# Shaping a minibinder for an I36 peptidase inhibitor

The target, a family I36 peptidase inhibitor from Micromonospora (possibly one domain of the protein): MSLALAAPAAAAPVQPFTETTACDSGRVCMWEDPFKAGNRYVHSTQTTFEIPGWDGDNEISSVWNRTGQKLTIFDNDGYTGTRICLNAGEYVAELGPERAFDNEAESYKLANNCL

The starting minibinder, 68 residues long: NYNRRMRPIIERFIREAEADPDSGVLSKKDVEYLKEILKMLEKGESPDWKEVFKFLKEKEDKDIEKFQ

The predicted pose of the binder on its target:
Amino acid sequence: MSLALAAPAAAAPVQPFTETTACDSGRVCMWEDPFKAGNRYVHSTQTTFEIPGWDGDNEISSVWNRTGQKLTIFDNDGYTGTRICLNAGEYVAELGPERAFDNEAESYKLANNCL
Amino acid sequence: NYNRRMRPIIERFIREAEADPDSGVLSKKDVEYLKEILKMLEKGESPDWKEVFKFLKEKEDKDIEKFQ
């Protein structure tokens, strides 16, 4: 059942549950498991983002910041609470051991400085 | 504990290395090391996860560098 989809170039993915290690240039990517494993719950160019609860809220274990800005990740929706910061281009393979932040991510902001 | 979560990740590293042996990301010895880790997990044993994580991250960091 293969469909050849001629989707518009700007169409956003409607299915957040994708098992892929891919992370396009210019995007924030977050995965369910360490080492880009499991579902990729975030693949976004947005400068602010609240992670939906059914799509990976508190289930994120690896992150790749492929943007040119600093990425502040918060443990609460609404950009509040405990936070970590990744530099532009930075990849964290295991949020738990590396940042004590396993399964904590609920929102993020991109900015020129860590927030 | 990481035993359950890391098994499919280790299997993916092996699968990708065997599907593209010319990639150079993992050597044959690297693959054999990971297969020994899988054997430990099958017996219900836990490896030194700090050493396994360091190994995998070093290999993945080299792969990541080619996108930067």

Binder helix 1 lies against a target loop that includes Asp33, Pro34, Phe35, Lys36 and Ala37. Binder helix 3 meets the same loop, along with strand residues Trp64 and Tyr91 and nearby Glu94 and Glu98 of the target. All structures and binding outcomes here are predictions, with no laboratory measurement behind them.

Each candidate mutates the current lead, initially the starting design, and is compared with it.

## Around the target's Phe35 loop

What happens with Arg12→Glu and Glu60→Pro together? Binder Arg12 rests on target Thr21 and hydrogen-bonds to the Phe35 backbone. Binder Glu60 packs against Phe35 and Tyr91, hydrogen-bonds to Tyr91 and forms a salt bridge with Lys36. Predicted affinity falls sharply, and no reliable pose emerges. Glutamate cannot donate arginine's hydrogen bond, and proline probably disrupts helix 3, so either could be responsible.

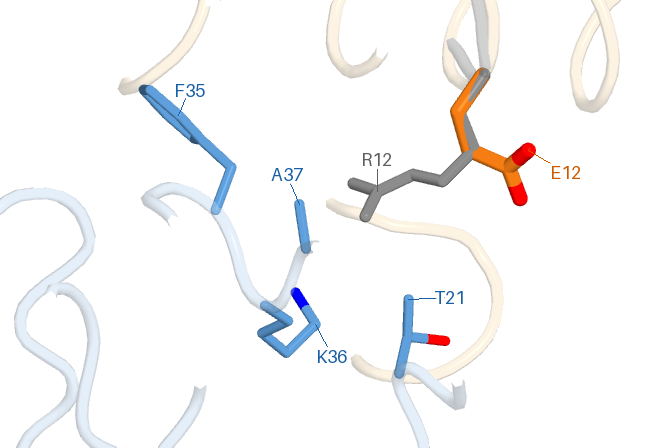
Arg12→Glu overlaid on the lead's pose near Thr21 and Phe35, with the old side chain gray, the new one orange and target residues blue. Throughout, dashed lines are the polar contacts of just the one model drawn; a bond that most other predictions lack is treated as absent in the text.

How does the pair Arg12→Gln and Glu60→Lys fare? It replaces the same partners of the target's Phe35 backbone and Lys36. The candidate ranks far worse, with an uncertain placement. Lysine would put a positive charge beside target Lys36, and glutamine has less reach than arginine, but their effects cannot be separated.

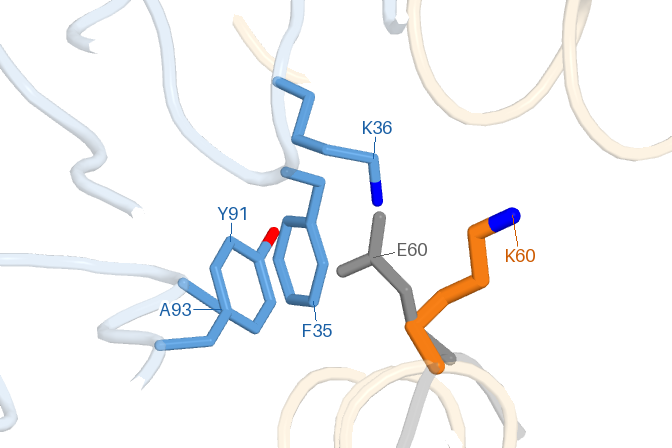
Glu60→Lys overlaid on the lead's pose, with target Phe35, Lys36 and Tyr91.

Can Arg12→Lys alone serve at the contact with target Thr21 and Phe35? It ranks worse, and the model cannot dock it confidently. Positive charge is evidently insufficient; arginine's flat guanidinium group, with its several hydrogen-bond donors, may be what fits here.

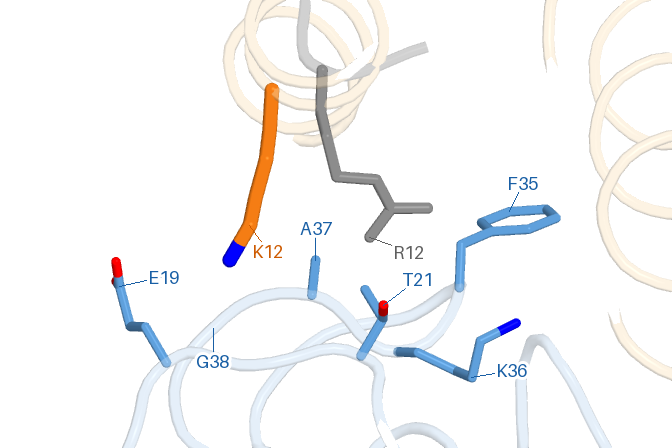
Arg12→Lys beside target Thr21, Phe35 and Lys36.

What do Lys57→His and Ile64→Tyr do to helix 3? Binder Lys57 touches target Ala93 and forms a salt bridge with Glu98, while Ile64 lies against Trp64 and Tyr91. Predicted affinity falls, and the pose becomes uncertain. A shorter, mostly neutral histidine may lose the salt bridge, or tyrosine may crowd the target's rings.

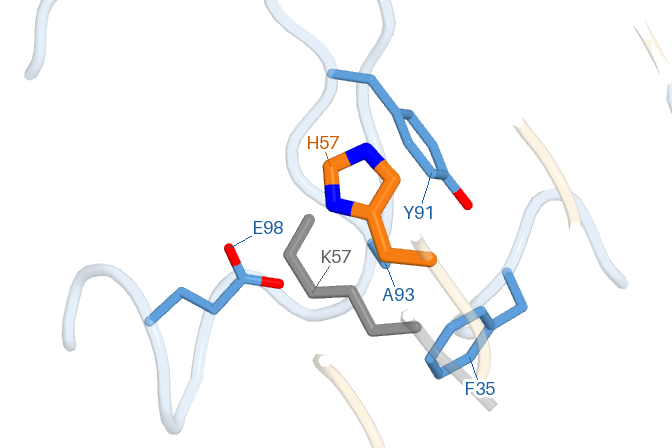
Lys57→His with target Tyr91, Ala93 and Glu98.

How does Arg12→Leu perform where arginine meets target Thr21 and the Phe35 backbone? This candidate ranks worse and has no dependable pose. Leucine offers a hydrophobic surface but no side-chain hydrogen bond, which suggests that packing alone is not enough.

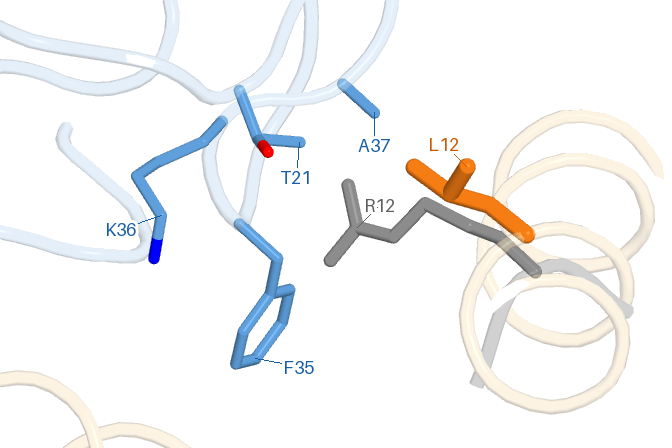
Arg12→Leu near target Thr21, Phe35 and Ala37.

What follows from Met6→Leu, at a binder residue that leans on target Phe35? Predicted affinity is essentially unchanged, so the lead stays. Leu6 makes no lasting target contact, while binder Lys57 now touches Phe35. Methionine's contact seems dispensable, perhaps because several other side chains surround that ring.

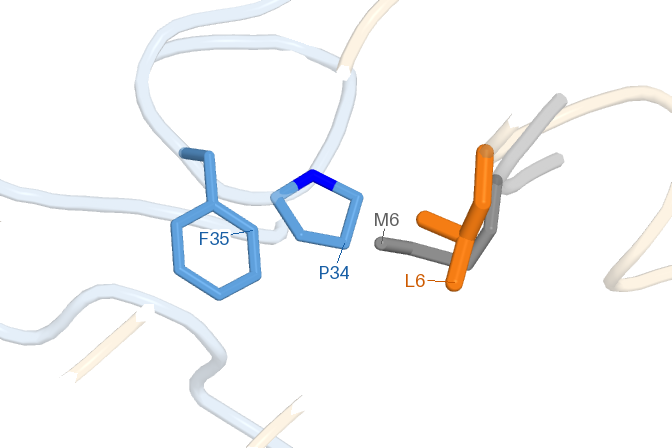
Met6→Leu beside target Pro34 and Phe35.

What does Glu60→Arg do on its own to the link with target Lys36 and Tyr91? The candidate ranks worse, with no trustworthy placement. This isolates position 60, where reversing the charge probably trades attraction to Lys36 for repulsion.

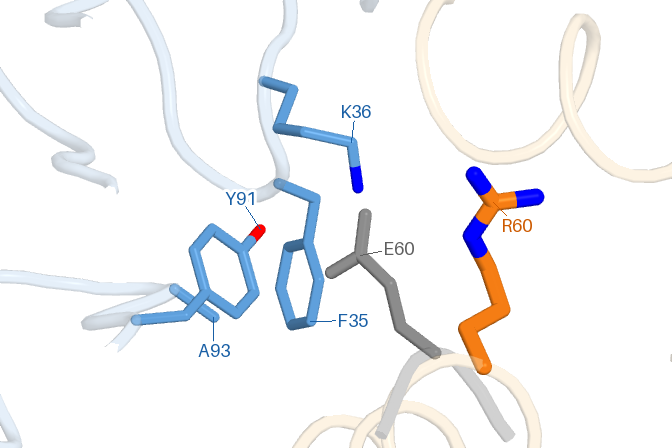
Glu60→Arg overlaid on the lead's pose, with target Phe35, Lys36 and Tyr91.

Does the smaller polar side chain of Arg12→Thr suit the spot by target Thr21 and Phe35? Predicted affinity drops steeply, and the model finds no settled pose. Threonine is probably too short to reach the backbone, and its branching is also unfavorable in a helix.

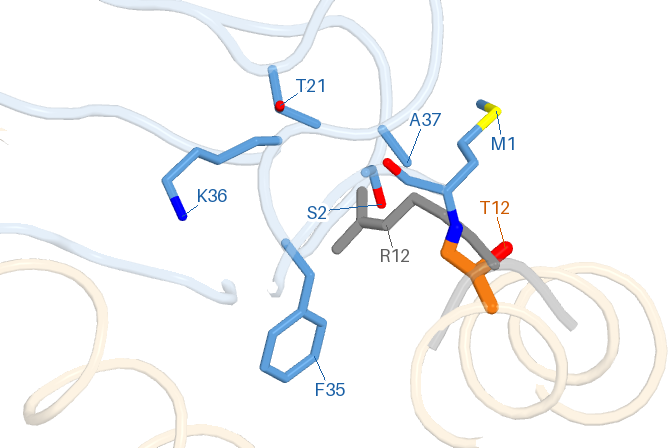
Arg12→Thr with target Thr21, Phe35 and Lys36.

What comes of combining Phe13→Tyr with Phe53→Val? Binder Phe13 packs against target Phe35, and Phe53 against Glu94. The candidate ranks about level with the lead and is set aside. Tyr13 only grazes Phe35, while Val53 still meets Glu94. Elsewhere, binder Tyr2 gains a hydrogen bond to Glu94, Arg5 gains one to the Glu32 backbone, and Lys57 reaches Phe35. These gains may offset weaker packing.

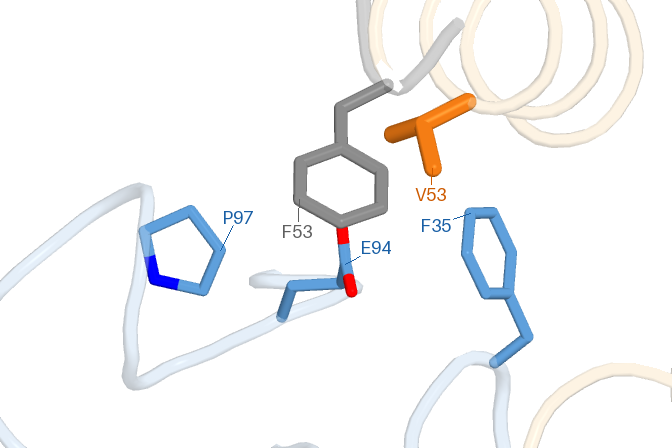
Phe53→Val near target Phe35, Glu94 and Pro97.

How does Arg12→His compare at the target's Thr21 and Phe35 backbone? It ranks far worse, without a convincing pose. Histidine can donate a hydrogen bond, but over a shorter distance. Together with lysine, leucine and threonine, it suggests that this position needs arginine's combination of length and hydrogen-bonding geometry.

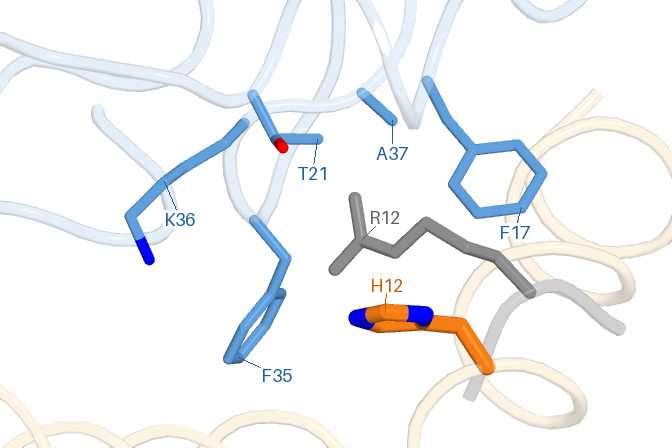
Arg12→His beside target Thr21, Phe35 and Lys36.

What if Met6→Leu accompanies Glu60→Met? Both original residues touch target Phe35, and Glu60 also bonds to Lys36 and Tyr91. Predicted affinity falls a long way, leaving the placement unresolved. Since Met6→Leu alone made little difference, Glu60→Met is the likelier cause: methionine can pack but cannot replace a carboxylate's polar bonds.

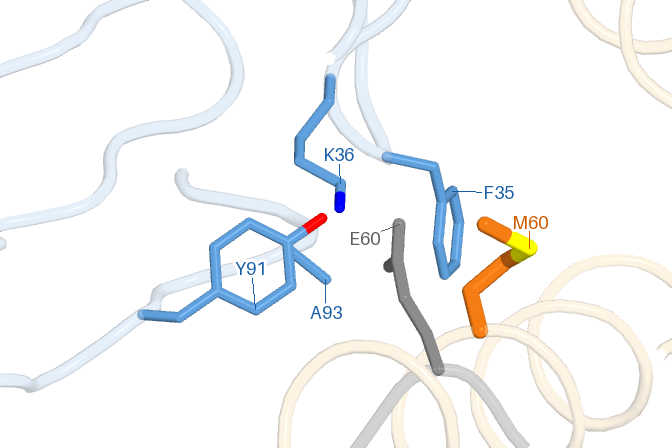
Glu60→Met with target Phe35, Lys36 and Tyr91.

## The Trp64 and Tyr91 patch and the binder's periphery

What is the effect of Ile64→Leu, where the binder lies against target Trp64 and Tyr91? Predicted affinity rises, and this candidate becomes the current lead. Leu64 touches the same two rings, so the list of partners does not explain the gain. Leucine branches farther from the backbone, which may improve the fit and stabilize the helix.

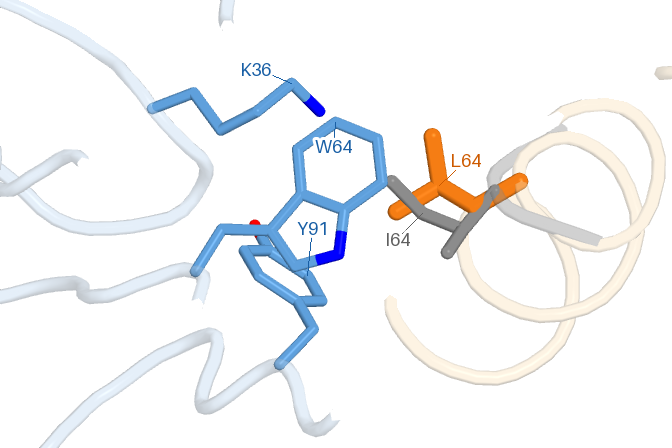
Ile64→Leu against target Trp64 and Tyr91.

Does Met40→Lys matter, given that this helix 2 residue has no persistent target contact? The ranking hardly moves, and the mutation is not kept. Lys40 also stays clear of the target, while binder Lys57 loses its touch on Ala93. Distance from the interface probably explains the tolerance.

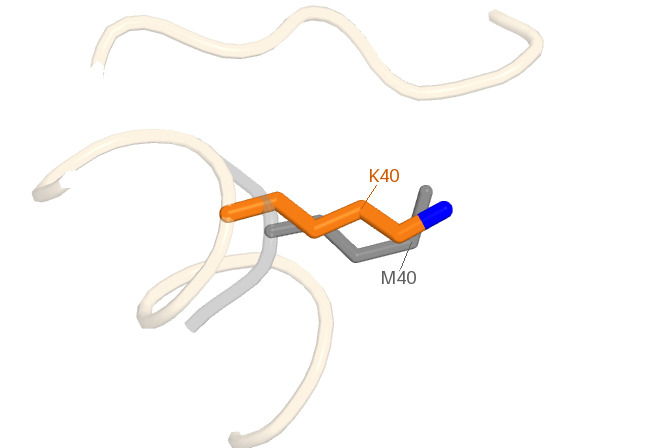
Met40→Lys, with no target residue close enough to draw.

How do Glu60→Gln and Leu64→Pro work together? In the current lead, Glu60 bonds to target Lys36 and Tyr91, and Leu64 packs against Trp64 and Tyr91. The candidate ranks far worse and cannot be placed with confidence. Glutamine gives up the salt bridge, and proline probably distorts the helix; neither can be singled out.

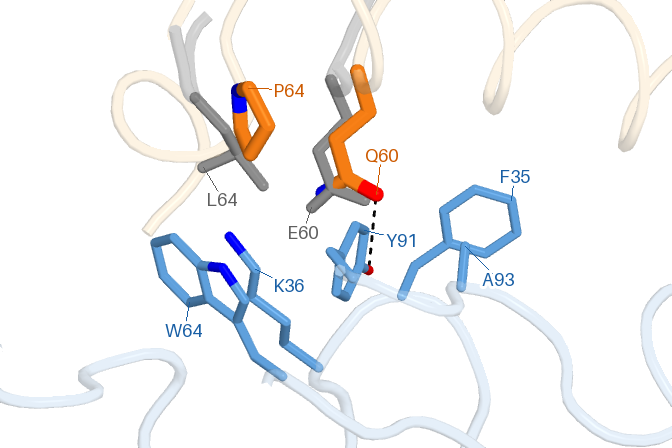
Glu60→Gln and Leu64→Pro near target Lys36, Trp64 and Tyr91.

What about Asn1→Asp and Ser23→Asp, at two binder loop positions with no regular target contact? Predicted affinity rises strongly, and both mutations pass into the current lead. Neither aspartate settles against the target. Elsewhere, binder Met6 gains contact with Pro34, Phe53 with Glu98 and Glu60 with Phe35, while Lys57 leaves Ala93. The effect appears indirect, perhaps through altered overall charge or steadier helix ends, and neither mutation can take sole credit.

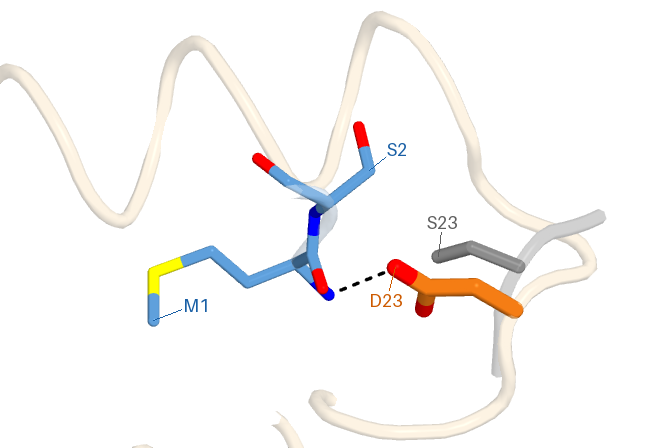
Ser23→Asp with target Met1 and Ser2.

Does removing a charge through Asp63→Asn make a difference? Binder Asp63 sits on helix 3 without a consistent target partner. Predicted affinity holds roughly steady, and the lead is retained. Asn63 finds no partner either, and binder Phe67 loses contact with target Arg66. Neither that contact nor the charge seems critical.

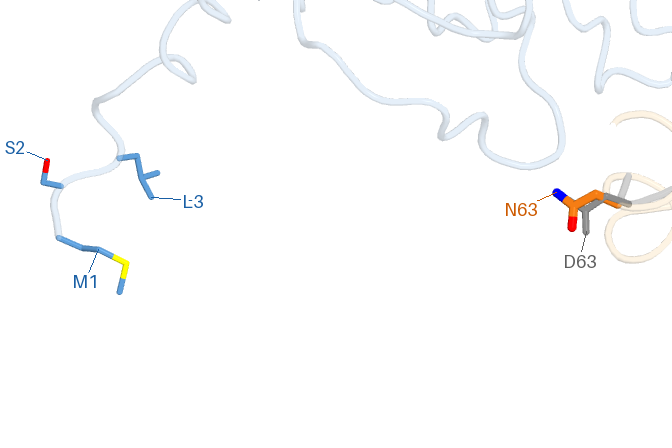
Asp63→Asn with target Met1, Ser2 and Leu3.

## Helix 3 across Phe35, Tyr91 and Glu98

How do the mutations Leu56→Met and Glu60→Trp fare? Binder Leu56 rests on target Phe35, and Glu60 engages Phe35, Lys36 and Tyr91. This candidate ranks far worse, with no reliable pose. Tryptophan removes the salt bridge and may be too bulky, in keeping with other replacements of Glu60, though Met56 could contribute.

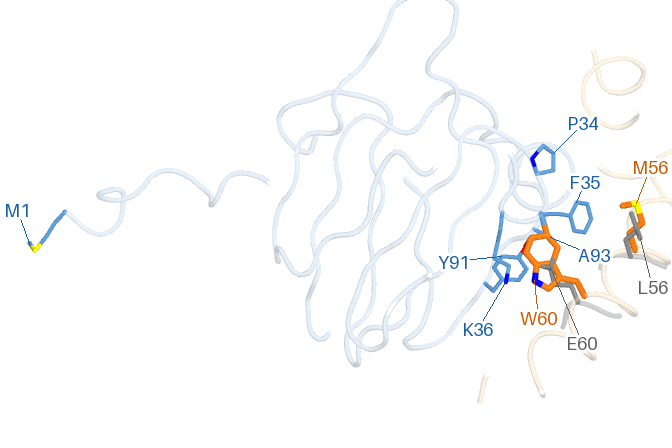
Leu56→Met and Glu60→Trp near target Phe35, Lys36 and Tyr91.

What results when Phe53→Leu joins Asp63→Asn? Binder Phe53 now spans target Phe35, Glu94, Pro97 and Glu98, whereas Asp63 has no steady partner. Predicted affinity falls sharply. Leu53 keeps only Phe35 and Glu94, and binder Lys57 stops packing against Glu98. Asp63→Asn alone was neutral, which points to the lost ring. Valine was tolerated here earlier, but alongside Phe13→Tyr and in a design where Phe53 touched only Glu94, so the ring's value probably depends on context.

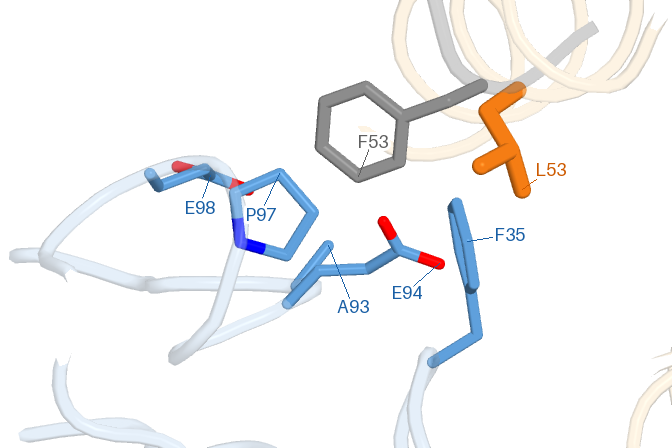
Phe53→Leu with target Phe35, Glu94, Pro97 and Glu98.

Where do Glu60→Lys and Leu64→Gly leave the binder? The original residues both meet target Tyr91, with Glu60 also reaching Phe35 and Lys36, and Leu64 reaching Trp64. The candidate ranks far worse. Its pose shifts, neither new residue holds a target contact, and binder Tyr2 and Lys57 lose their packing against Glu94 and Glu98, respectively. Charge repulsion and glycine's missing side chain could both loosen helix 3.

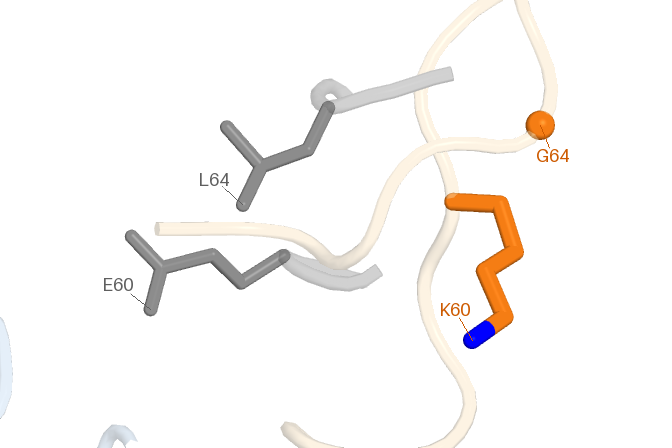
Glu60→Lys and Leu64→Gly, with the old binder overlaid on the new pose and no target residue close enough to draw.

## The whole interface

The best design carries Asn1→Asp, Ser23→Asp and Ile64→Leu. It ranks far better than the start, and its predicted interface is confident.

Its sequence: DYNRRMRPIIERFIREAEADPDDGVLSKKDVEYLKEILKMLEKGESPDWKEVFKFLKEKEDKDLEKFQ

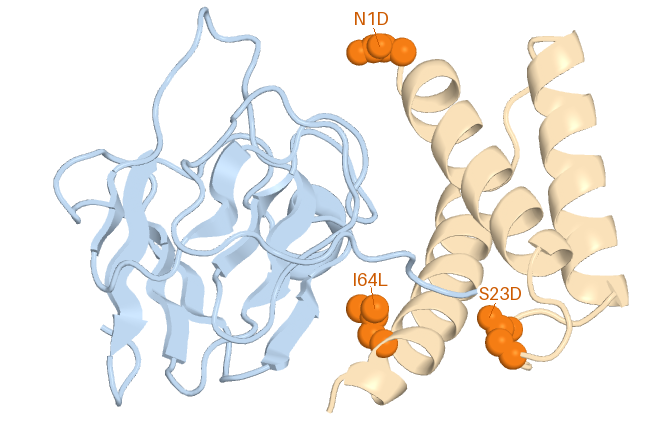
The final complex, with the target pale blue, the binder pale orange and side chains that differ from the start as orange spheres.

The predictions favor a binder that surrounds target Phe35 with nonpolar surface, supplied here by Met6, Ile9, Phe13, Phe53 and Leu56. Two polar positions stand out. Binder position 12 favors arginine, which hydrogen-bonds to the Phe35 backbone despite lying near the like-charged Lys36. Position 60 favors glutamate, which pairs with target Lys36 and Tyr91. Every candidate that replaces either one ranks worse.

Along helix 3, the models prefer leucine to isoleucine at position 64, against target Trp64 and Tyr91, and in the final design they favor phenylalanine at 53. Binder Arg5 and Lys57 form salt bridges with target Asp33 and Glu98, though neither is tested alone. The aspartates at binder positions 1 and 23 are favored as a pair, while positions 6, 40 and 63 tolerate the substitutions tried.

The predictions argue against shortening Arg12 and against neutralizing or reversing the charge of Glu60. Proline or glycine in helix 3 also looks best avoided, although both appear only alongside other mutations.